# Tuning a nanobody against NCS-1

The starting design was a nanobody modelled with its CDR3 loop lying in a hydrophobic groove of the calcium-binding protein NCS-1.

Target: MGKSQSKLTTEELRELQECTKFDRKELQQWYKGFIKDCPSGELDKPEFQKIYKQFFPFGDPSTFADHVFKVFDANGNGKIEFKEFIVALSVTSRGELEDKLKWAFQLYDIDDNNSITFDEMLSIVDAIYKMVGTMVKLPPDEDTPEKRVTKIFSLMDKDKNGELTFEEFKEGSLKDPTIVQALSLYDGLV

Starting nanobody: QVQLQESGGGLVQAGDSLRLSCAASGRSISTLFVGWFRQAPGKEREFVAASFFGENYADSVKGRFTISRNNAKNTVYLQMNSLKPEDTAVYYCVAAGSFLEFGLLARGDHGYWGQGTQVTVSS

This is the structural model for those sequences.
């Protein structure tokens, strides 16, 4: 996606239609909005944080937004180009359940080593609690990040090694919708 | 995927109440982030209300407007009380599959927007 383009080319549309669940008209409308917000054609961390701050003004969404940004920034260059943006949006909004679970697993797997440690999940859940602040009243058995992560691991970590593989994460999420709710996957925070 | 149809607008006097409806089809709203936006003549589209992690409102409508939903009817509502002339606008409902998609729709011309429903408040 070059800077100063006002529309996606025919070739770009064909490519994006093949890797997203969006049709041609939707892709052009999303692209128009993306370039209006990011005239350089690239979305950086401060701009991404503004999206979350708009809806969580009484908390601190910066850490959570940074975690989500890392998953969107597939090539790791500190910027989100339109293709990275629209692919992630397609998966999180319109993807099949397994694809959404893969995306969510990447969010929790902070160091990208194909497992989620207790501390990695704790970092993400802590960031969520900081973002929502006092907007949400939590049950006493989940009112701290530690309580929530302990509960999740007790349900999913079958071999009790303190780590979740994608298969354990997927199996637990598919077997018990309550686990998915506890991870806030259906809330679509990302 | 989801199709939305807004209704319930009209011409009313300051101080009156209106209830807007947004009927959804194609997907259940129970799994969606839903909200309302409005656009007054000559102004940019602005956020009004959203239903996620509780209820969120723009400062200009807080305490006067209430967002709600009826999952059995697959319908989103906006109860508007104590209407003011500055509430005059076309009102649009929105439903999104993720918080990020919803937040980006809130920032302007992103995504797909329907016809909306006109609310006119006379002084």
């Amino acid at each position: 996606m070059g800077k100063s383009q006002s529309k996606l080319t025919t070739e770009e549309l064909r490519e994006l239609q093949e890797c997203t669940k969006f049709d041609r008209k939707e892709l052009q409308q999303w692209y128009k909005g993306f370039i209006k917000d990011c005239p350089s054609g690239e979305l950086d961390k401060p701009e991404f944080q503004k999206i979350y701050k708009q809806f969580f003004p009484f908390g601190d969404p910066s850490t959570f937004a940074d975690h989500v940004f890392k998953v969107f920034d597939a090539n790791g260059n500190g910027k989100i180009e339109f293709k990275e943006f629209i692919v992630a949006l397609s998966v999180t909004s319109r993807g099949e359940l397994e694809d959404k679970l893969k995306w969510a697993f990447q969010l929790y797997d902070i160091d990208d080593n194909n497992s989620i440690t207790f501390d990695e999940m704790l970092s993400i859940v802590d960031a969520i609690y900081k973002m929502v602040g006092t907007m949400v009243k939590l049950p006493p058995d989940e009112d701290t990040p530690e309580k929530r992560v302990t509960k999740i691991f007790s349900l999913m970590d079958k071999d009790k090694n303190g780590e979740l593989t994608f298969e354990e994460f997927k199996e637990g999420s598919l077997k018990d919708p309550t686990i998915v709710q506890a991870l806030s996957l259906y809330d679509g925070l990302v | 995927q989801v199709q939305l149809q807004e209704s319930g607008g009209g011409l009313v006097q300051a101080g009156d109440s209106l209830r807007l409806s947004c009927a959804a089809s194609g997907r259940s709203i129970s799994t969606l982030f839903v909200g309302w936006f409005r656009q007054a003549p000559g102004k940019e589209r602005e956020f009004v209300a959203a239903s996620f992690f509780g209820e969120n409102y723009a400062d200009s409508v807080k305490g006067r407007f209430t967002i709600s939903r009826n999952n059995a009817k697959n319908t989103v509502y906006l109860q508007m009380n104590s209407l003011k002339p500055e509430d005059t606008a076309v009102y649009y409902c929105v439903a999104a599959g993720s918080f990020l998609e919803f937040g980006l729709l809130a920032r302007g011309d992103h995504g797909y927007w329907g016809q909306g429903t006109q609310v006119t408040v006379s002084s």

Numbering runs sequentially along each chain, without an antibody scheme. Binder Phe99, Leu100 and Leu104 lay among the groove's aromatic and aliphatic side chains, while Phe52 and Phe53 in CDR2 met target Phe56. Binder Arg107 and Asp109 formed salt bridges with target Asp37 and Lys36, respectively.

Every structure and outcome here was computed, and no affinity was measured. All substitutions were in the binder, each trial building on the current lead.

## Ser98→His, Arg107→Tyr and Tyr112→Ile

Ser98 touched target Thr92 and hydrogen-bonded to Ser93, Arg107 paired with target Asp37, and Tyr112 grazed target Gln29. Predicted binding deteriorated sharply versus the starting design. No reliable pose emerged, though crowding at position 98 or the loss of the salt bridge could have contributed.

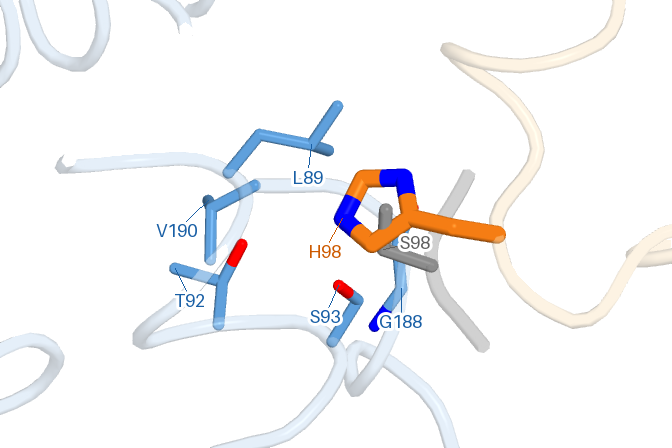
Ser98→His near target Thr92 and Ser93, with the old side chain gray, the new one orange and target residues blue. Throughout, dashed lines are the polar contacts of just the one model drawn; only those that persist from model to model count as bonds in the text.

## Ser98→His, Ala106→Asn and Arg107→Asp

Besides the polar contacts of Ser98 and Arg107, this trial involved Ala106, which rested on target Phe55. Under these substitutions, modelled binding was far worse. The placement was uncertain, but Asp107 might have been repelled by target Asp37. Both trials so far changed 98 and 107 together, leaving their effects entangled.

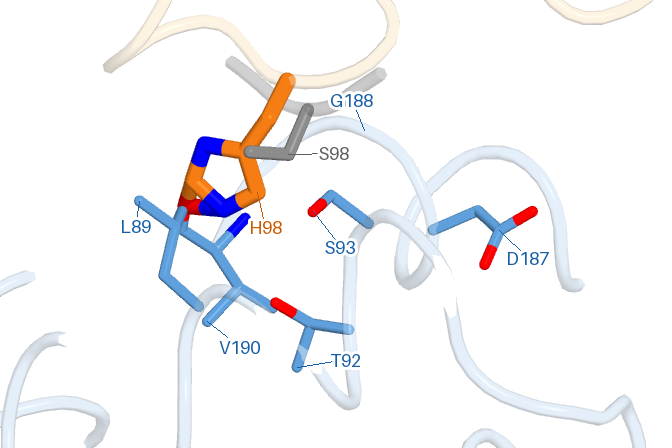
Ser98→His near target Thr92, Ser93 and Asp187.

## Leu100→Phe and Gly111→Arg

Leu100 nestled among target Phe48, Ile51, Phe72 and Leu89, while Gly111 skimmed target Gln29 and Trp30. The variant was predicted to be a weaker binder than the starting design. It had no dependable pose, and either larger side chain may have been hard to accommodate.

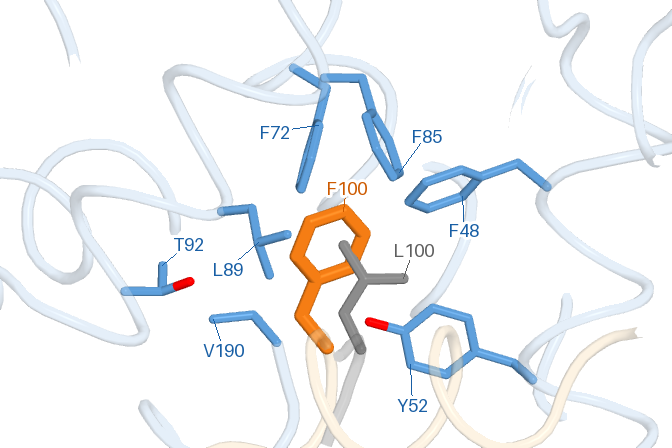
Leu100→Phe among target Phe48, Phe72 and Leu89.

## Phe102→Asn and Leu105→Met

Phe102 leaned on target Phe55, and Leu105 on target Trp30. With both replaced, the nanobody was expected to bind much less well. The model could not place it confidently. Methionine keeps leucine's greasy character, so trading an aromatic ring for a small polar amide seemed the likelier cause.

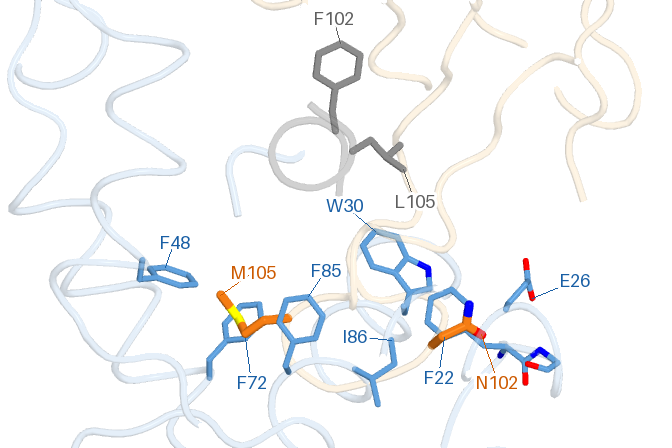
Leu105→Met and Phe102→Asn laid onto the earlier design's pose, with target Trp30, Phe48 and Phe85.

## Phe52→Ile and Leu100→Arg

Phe52 contacted target Phe55 and Phe56, and Leu100 occupied its hydrophobic pocket. Per the model, this pair probably impaired recognition severely. No convincing complex formed. Burying arginine's charge in a nonpolar pocket would be costly, although Ile52 may have contributed too.

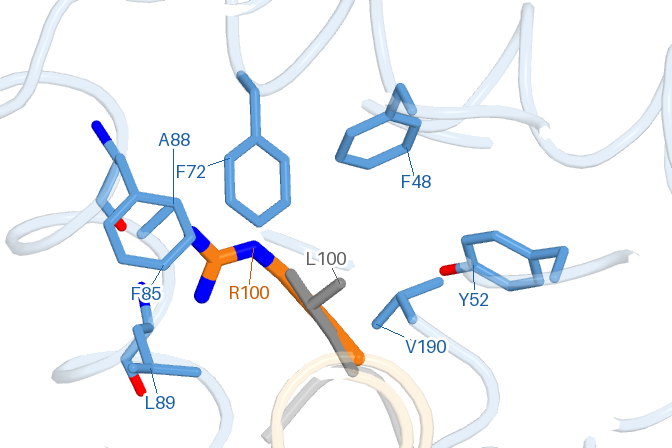
Leu100→Arg laid onto the earlier design's pose, among target Phe48, Phe72 and Leu89.

## Leu104→Phe and His110→Gly

Leu104 touched target Trp30, Ile51 and Phe85. His110 lay against target Trp30 and hydrogen-bonded to Asp37 and the Gly33 backbone. The variant was a stronger predicted hit than the starting design and became the current lead.

Phe104 kept leucine's partners and also reached target Leu43, while Gly110 only brushed target Trp30. Elsewhere, binder Tyr112 gained a hydrogen bond to target Arg94. Fuller pocket filling may have outweighed the lost histidine bonds, but neither substitution was tested alone.

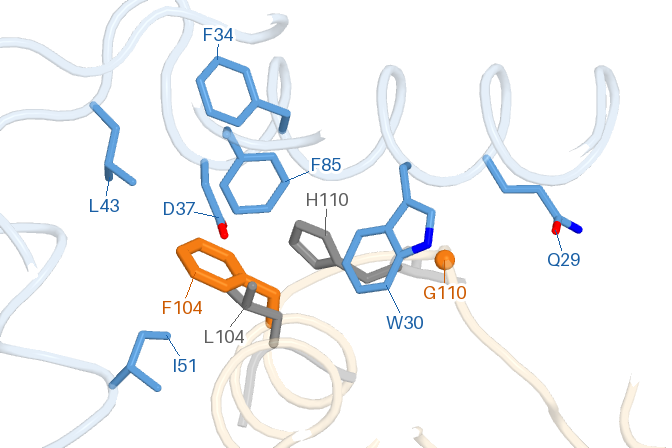
Leu104→Phe and His110→Gly near target Trp30, Asp37, Leu43 and Phe85.

## Gly103→Tyr and Phe104→Lys

Gly103 made glancing contact with target Ile51 and Phe55, and Phe104 filled the pocket beside target Trp30. Computed binding fell steeply versus the current lead. Without a trustworthy pose the cause stayed open, but charged lysine seemed a poor match for that greasy pocket.

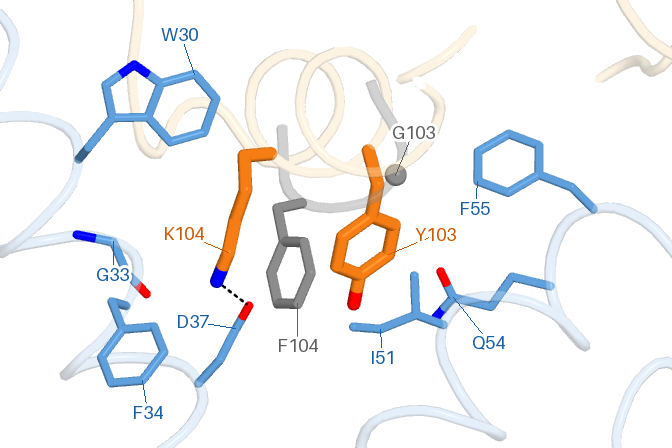
Phe104→Lys and Gly103→Tyr near target Trp30, Ile51 and Phe55.

## Leu100→Phe and Leu105→Phe

Leu100 now touched target Phe48, Ile51, Tyr52, Phe72 and Val190, while Leu105 still met target Trp30. With phenylalanine at both positions, predicted binding was far worse, and the pose was unresolved. Phe100 had now appeared in two weaker variants, suggesting that its pocket preferred leucine's shape to a rigid ring.

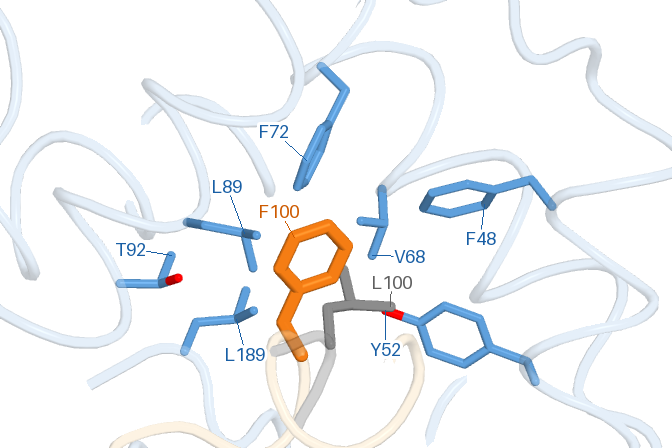
Leu100→Phe among target Phe48, Tyr52 and Phe72.

## Phe99→Arg and Tyr112→Met

Phe99 lay against target Ile51, Tyr52, Phe55, Phe56 and Leu189, and Tyr112 hydrogen-bonded to target Arg94. This variant came out as a weaker binder than the current lead in the prediction.

Arg99 kept only target Phe56 from that cluster and made a backbone hydrogen bond with Val190. Met112 settled against target Lys25, Glu26 and Gln29. Charge beside a hydrophobic patch, or the lost Arg94 bond, may have cost more than these contacts returned.

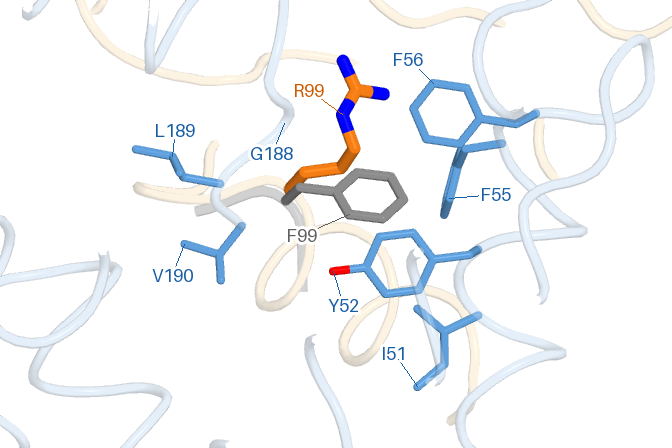
Phe99→Arg near target Tyr52, Phe56 and Val190.

## Phe99→Tyr and Phe102→Asn

Both phenylalanines touched target Phe55, with Phe99 also reaching the surrounding hydrophobic cluster. With these substitutions in place, the nanobody was expected to bind far worse, and its position could not be pinned down. Asn102 had now accompanied two large drops, pointing toward a need for nonpolar contact there, though tyrosine's hydroxyl could also have mattered.

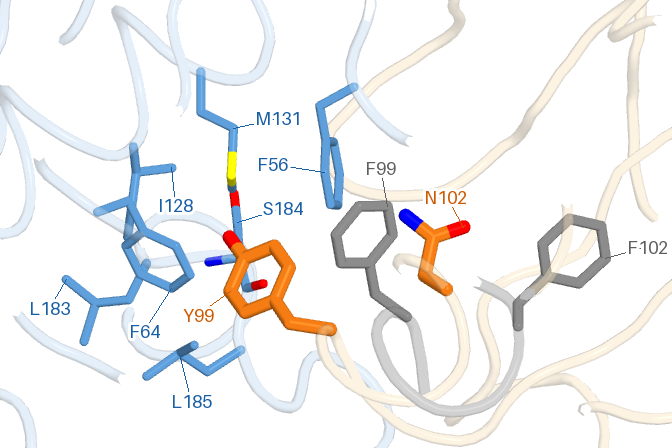
Phe99→Tyr and Phe102→Asn, with target Phe56, Ile128 and Met131.

## Phe99→Val and Leu105→His

Phe99 sat in the cluster around target Tyr52 and Phe56, and Leu105 against target Trp30. According to the model, the pair probably impaired recognition.

Val99 retained most of phenylalanine's partners, but His105 found no lasting contact, and binder Ser98 and Glu101 lost their interactions with target Ser93. Those losses may have mattered more than the smaller side chain at 99.

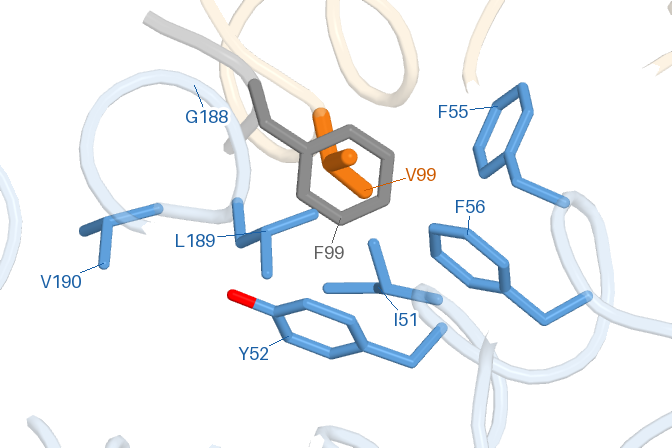
Phe99→Val near target Tyr52, Phe55, Phe56 and Leu189.

## Asn56→Gln, Gly103→Leu and Leu105→Met

Asn56 touched target Phe55 and hydrogen-bonded to its backbone. Gly103 grazed target Ile51 and Phe55, and Leu105 lay on target Trp30. The variant was a stronger computed hit than the current lead and replaced it.

Leu103 packed against target Tyr52 and Phe55, while Gln56 and Met105 made only light contacts. Binder Phe99 let go of target Ile51 and Phe55, and Ser98 gained a hydrogen bond to target Thr92. Leucine covering aromatic surface that glycine could not was a plausible, though unisolated, explanation.

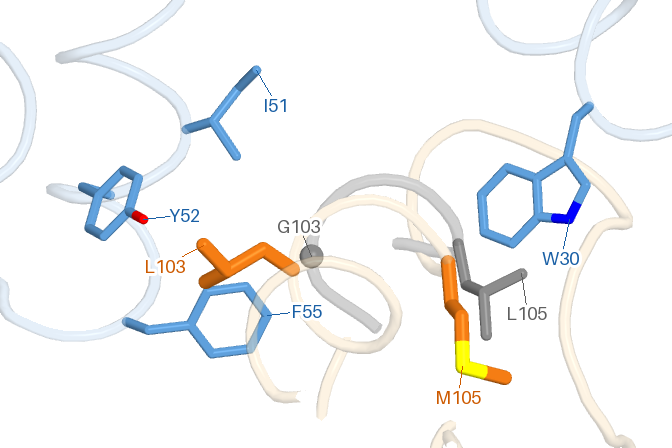
Gly103→Leu and Leu105→Met near target Trp30, Tyr52 and Phe55.

## Gly97→Ser and Phe99→Leu

Gly97 skimmed target Thr92 and Ser93, while Phe99 by now touched target Tyr52, Phe56 and Gly188. Predicted binding improved over the current lead, and both substitutions were carried forward.

Ser97 rested against target Ser93 and binder Arg107 picked up target Gly33, yet Leu99 had no persistent contact. The contacts did not readily explain the gain, though serine may have steadied the loop.

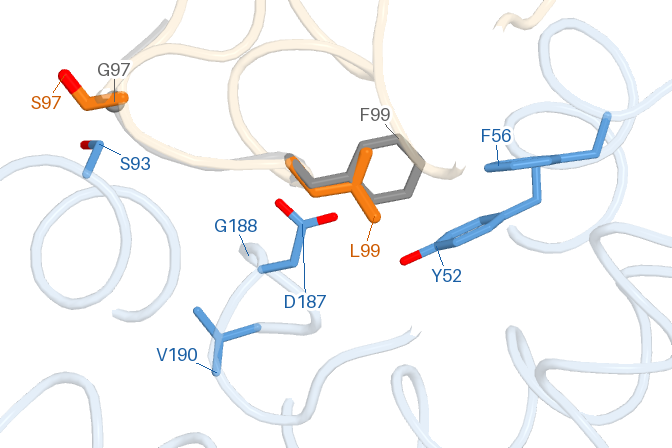
Phe99→Leu and Gly97→Ser near target Tyr52, Phe56 and Ser93.

## Phe52→Tyr, Phe104→Leu and Gly108→Ile

Phe52 met target Phe56, Phe104 touched target Trp30, Leu43, Phe48, Ile51 and Phe85, and Gly108 brushed target Gln29 and Gly33. Under these substitutions, modelled binding was worse.

The pose shifted. Tyr52 hydrogen-bonded to the backbone of target Phe55, and Ile108 reached target Trp30, Phe34, Asp37 and Phe85, but Leu104 lost target Leu43 and Phe48. An underfilled pocket, or bulky isoleucine displacing the loop, could have offset the new contacts.

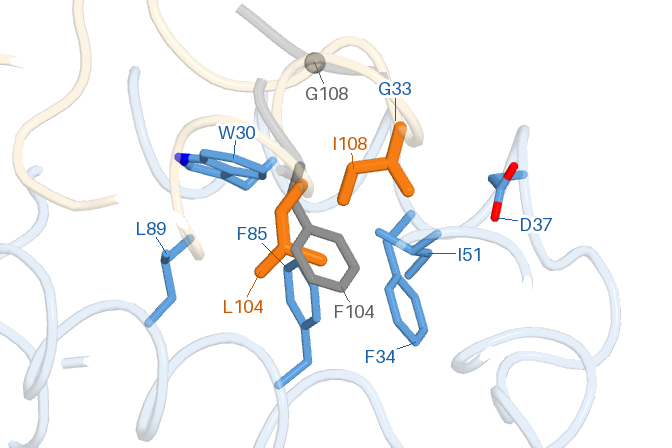
Phe104→Leu and Gly108→Ile near target Trp30, Phe34 and Phe85.

## Phe53→Leu and Gly108→Ala

Phe53 contacted target Phe56, Ile128, Met131, Val132 and Leu189, whereas Gly108 hardly reached the target. Built from the current lead, this variant was predicted to be the stronger binder and took its place.

Leu53 touched target Phe56, Val132 and Ser184, and Ala108 rested on target Trp30. Leucine may have fitted more easily despite its smaller footprint, or alanine's methyl may have added packing without crowding.

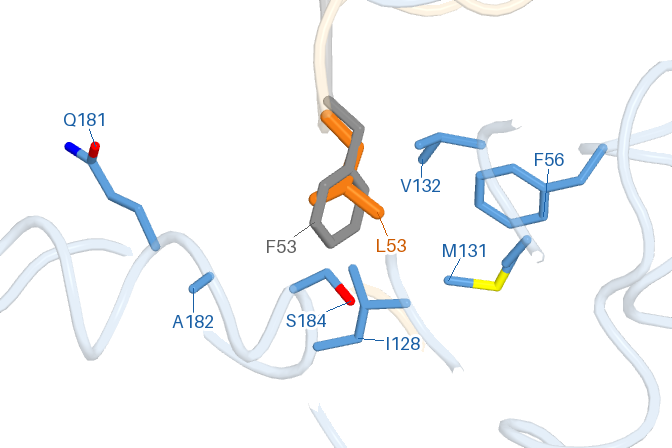
Phe53→Leu near target Phe56, Val132 and Ser184.

## Leu53→Phe, Ser97→Gly and Gly110→Ser

Leu53 lay against target Phe56, Val132 and Ser184, Ser97 touched target Ser93, and Gly110 grazed target Trp30. With these substitutions, the nanobody was expected to bind less well than the current lead.

Phe53 regained target Ile128 and Met131, but Gly97 and Ser110 made only faint contacts. Two earlier substitutions were undone together, so either may have been useful, or serine may have been unwelcome at 110.

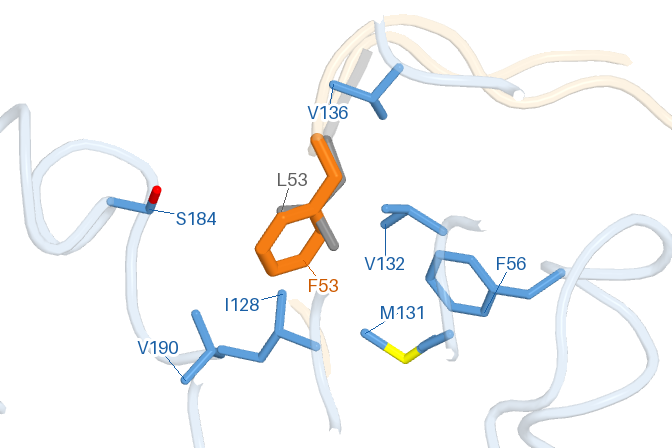
Leu53→Phe near target Phe56, Ile128, Met131 and Val132.

## Leu53→Trp and Gly54→Ile

Leu53 sat between target Phe56 and Val132, and neighbouring Gly54 just reached target Val136. In the model, enlarging both probably impaired recognition.

Trp53 touched target Val132, Leu185 and Leu189 but lost Phe56, while Ile54 met target Val132 and Val136. The added bulk, or the loss of glycine's backbone freedom, may have spoiled the fit of CDR2.

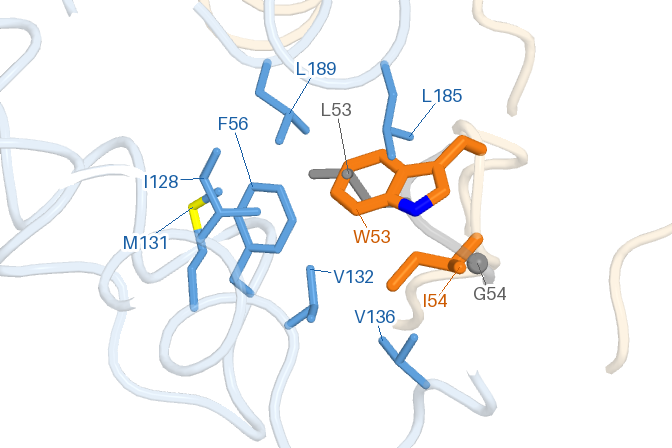
Leu53→Trp and Gly54→Ile near target Phe56, Val132 and Val136.

## Leu53→Pro and Phe104→Leu

Leu53 touched target Phe56, Val132 and Ser184, and Phe104 filled the pocket lined by target Trp30 and Phe85. The variant was a far weaker predicted hit than the current lead.

The nanobody shifted, leaving Pro53 against target Tyr186, and Leu104 again fell short of target Leu43 and Phe48. Proline may have distorted CDR2 while leucine loosened the hold of CDR3.

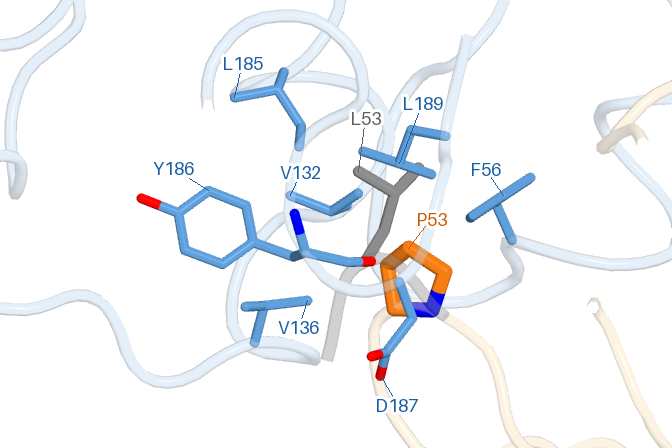
Leu53→Pro near target Phe56, Val132 and Tyr186.

## The final design and what NCS-1 favored

The best design came from the Phe53→Leu and Gly108→Ala trial. It also carried Asn56→Gln, Gly97→Ser, Phe99→Leu, Gly103→Leu, Phe104 in place of leucine, Leu105→Met and His110→Gly. Its predicted binding was far better than the starting design's, with a confidently modelled interface.

Final nanobody: QVQLQESGGGLVQAGDSLRLSCAASGRSISTLFVGWFRQAPGKEREFVAASFLGEQYADSVKGRFTISRNNAKNTVYLQMNSLKPEDTAVYYCVAASSLLEFLFMARADGGYWGQGTQVTVSS

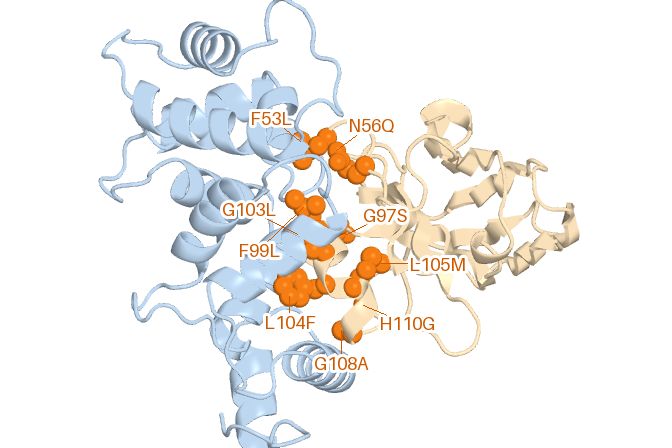
The final complex, with the target pale blue, the binder pale orange and side chains that differ from the start as orange spheres.

Although substitutions were always combined, the predictions favored a hydrophobic CDR3 fitted closely to the groove. That meant Leu100 against target Phe72, Phe85 and Leu89, Phe104 against target Trp30, Leu43 and Phe48, and Phe102 and Leu103 covering target Phe55. In CDR2, they favored a medium-sized Leu53 against target Phe56 and Val132.

Around that core, the predictions favored small residues: Ser97 and Ser98 by target Ser93 and Thr92, Ala108 on target Trp30, and glycine at 110. They also supported keeping Arg107 paired with target Asp37, while position 99 did not need an aromatic ring.

The substitutions to avoid, on these predictions, were charges at 99, 100 or 104, asparagine at 102, phenylalanine at 100, histidine at 98, and aromatics or proline at 53.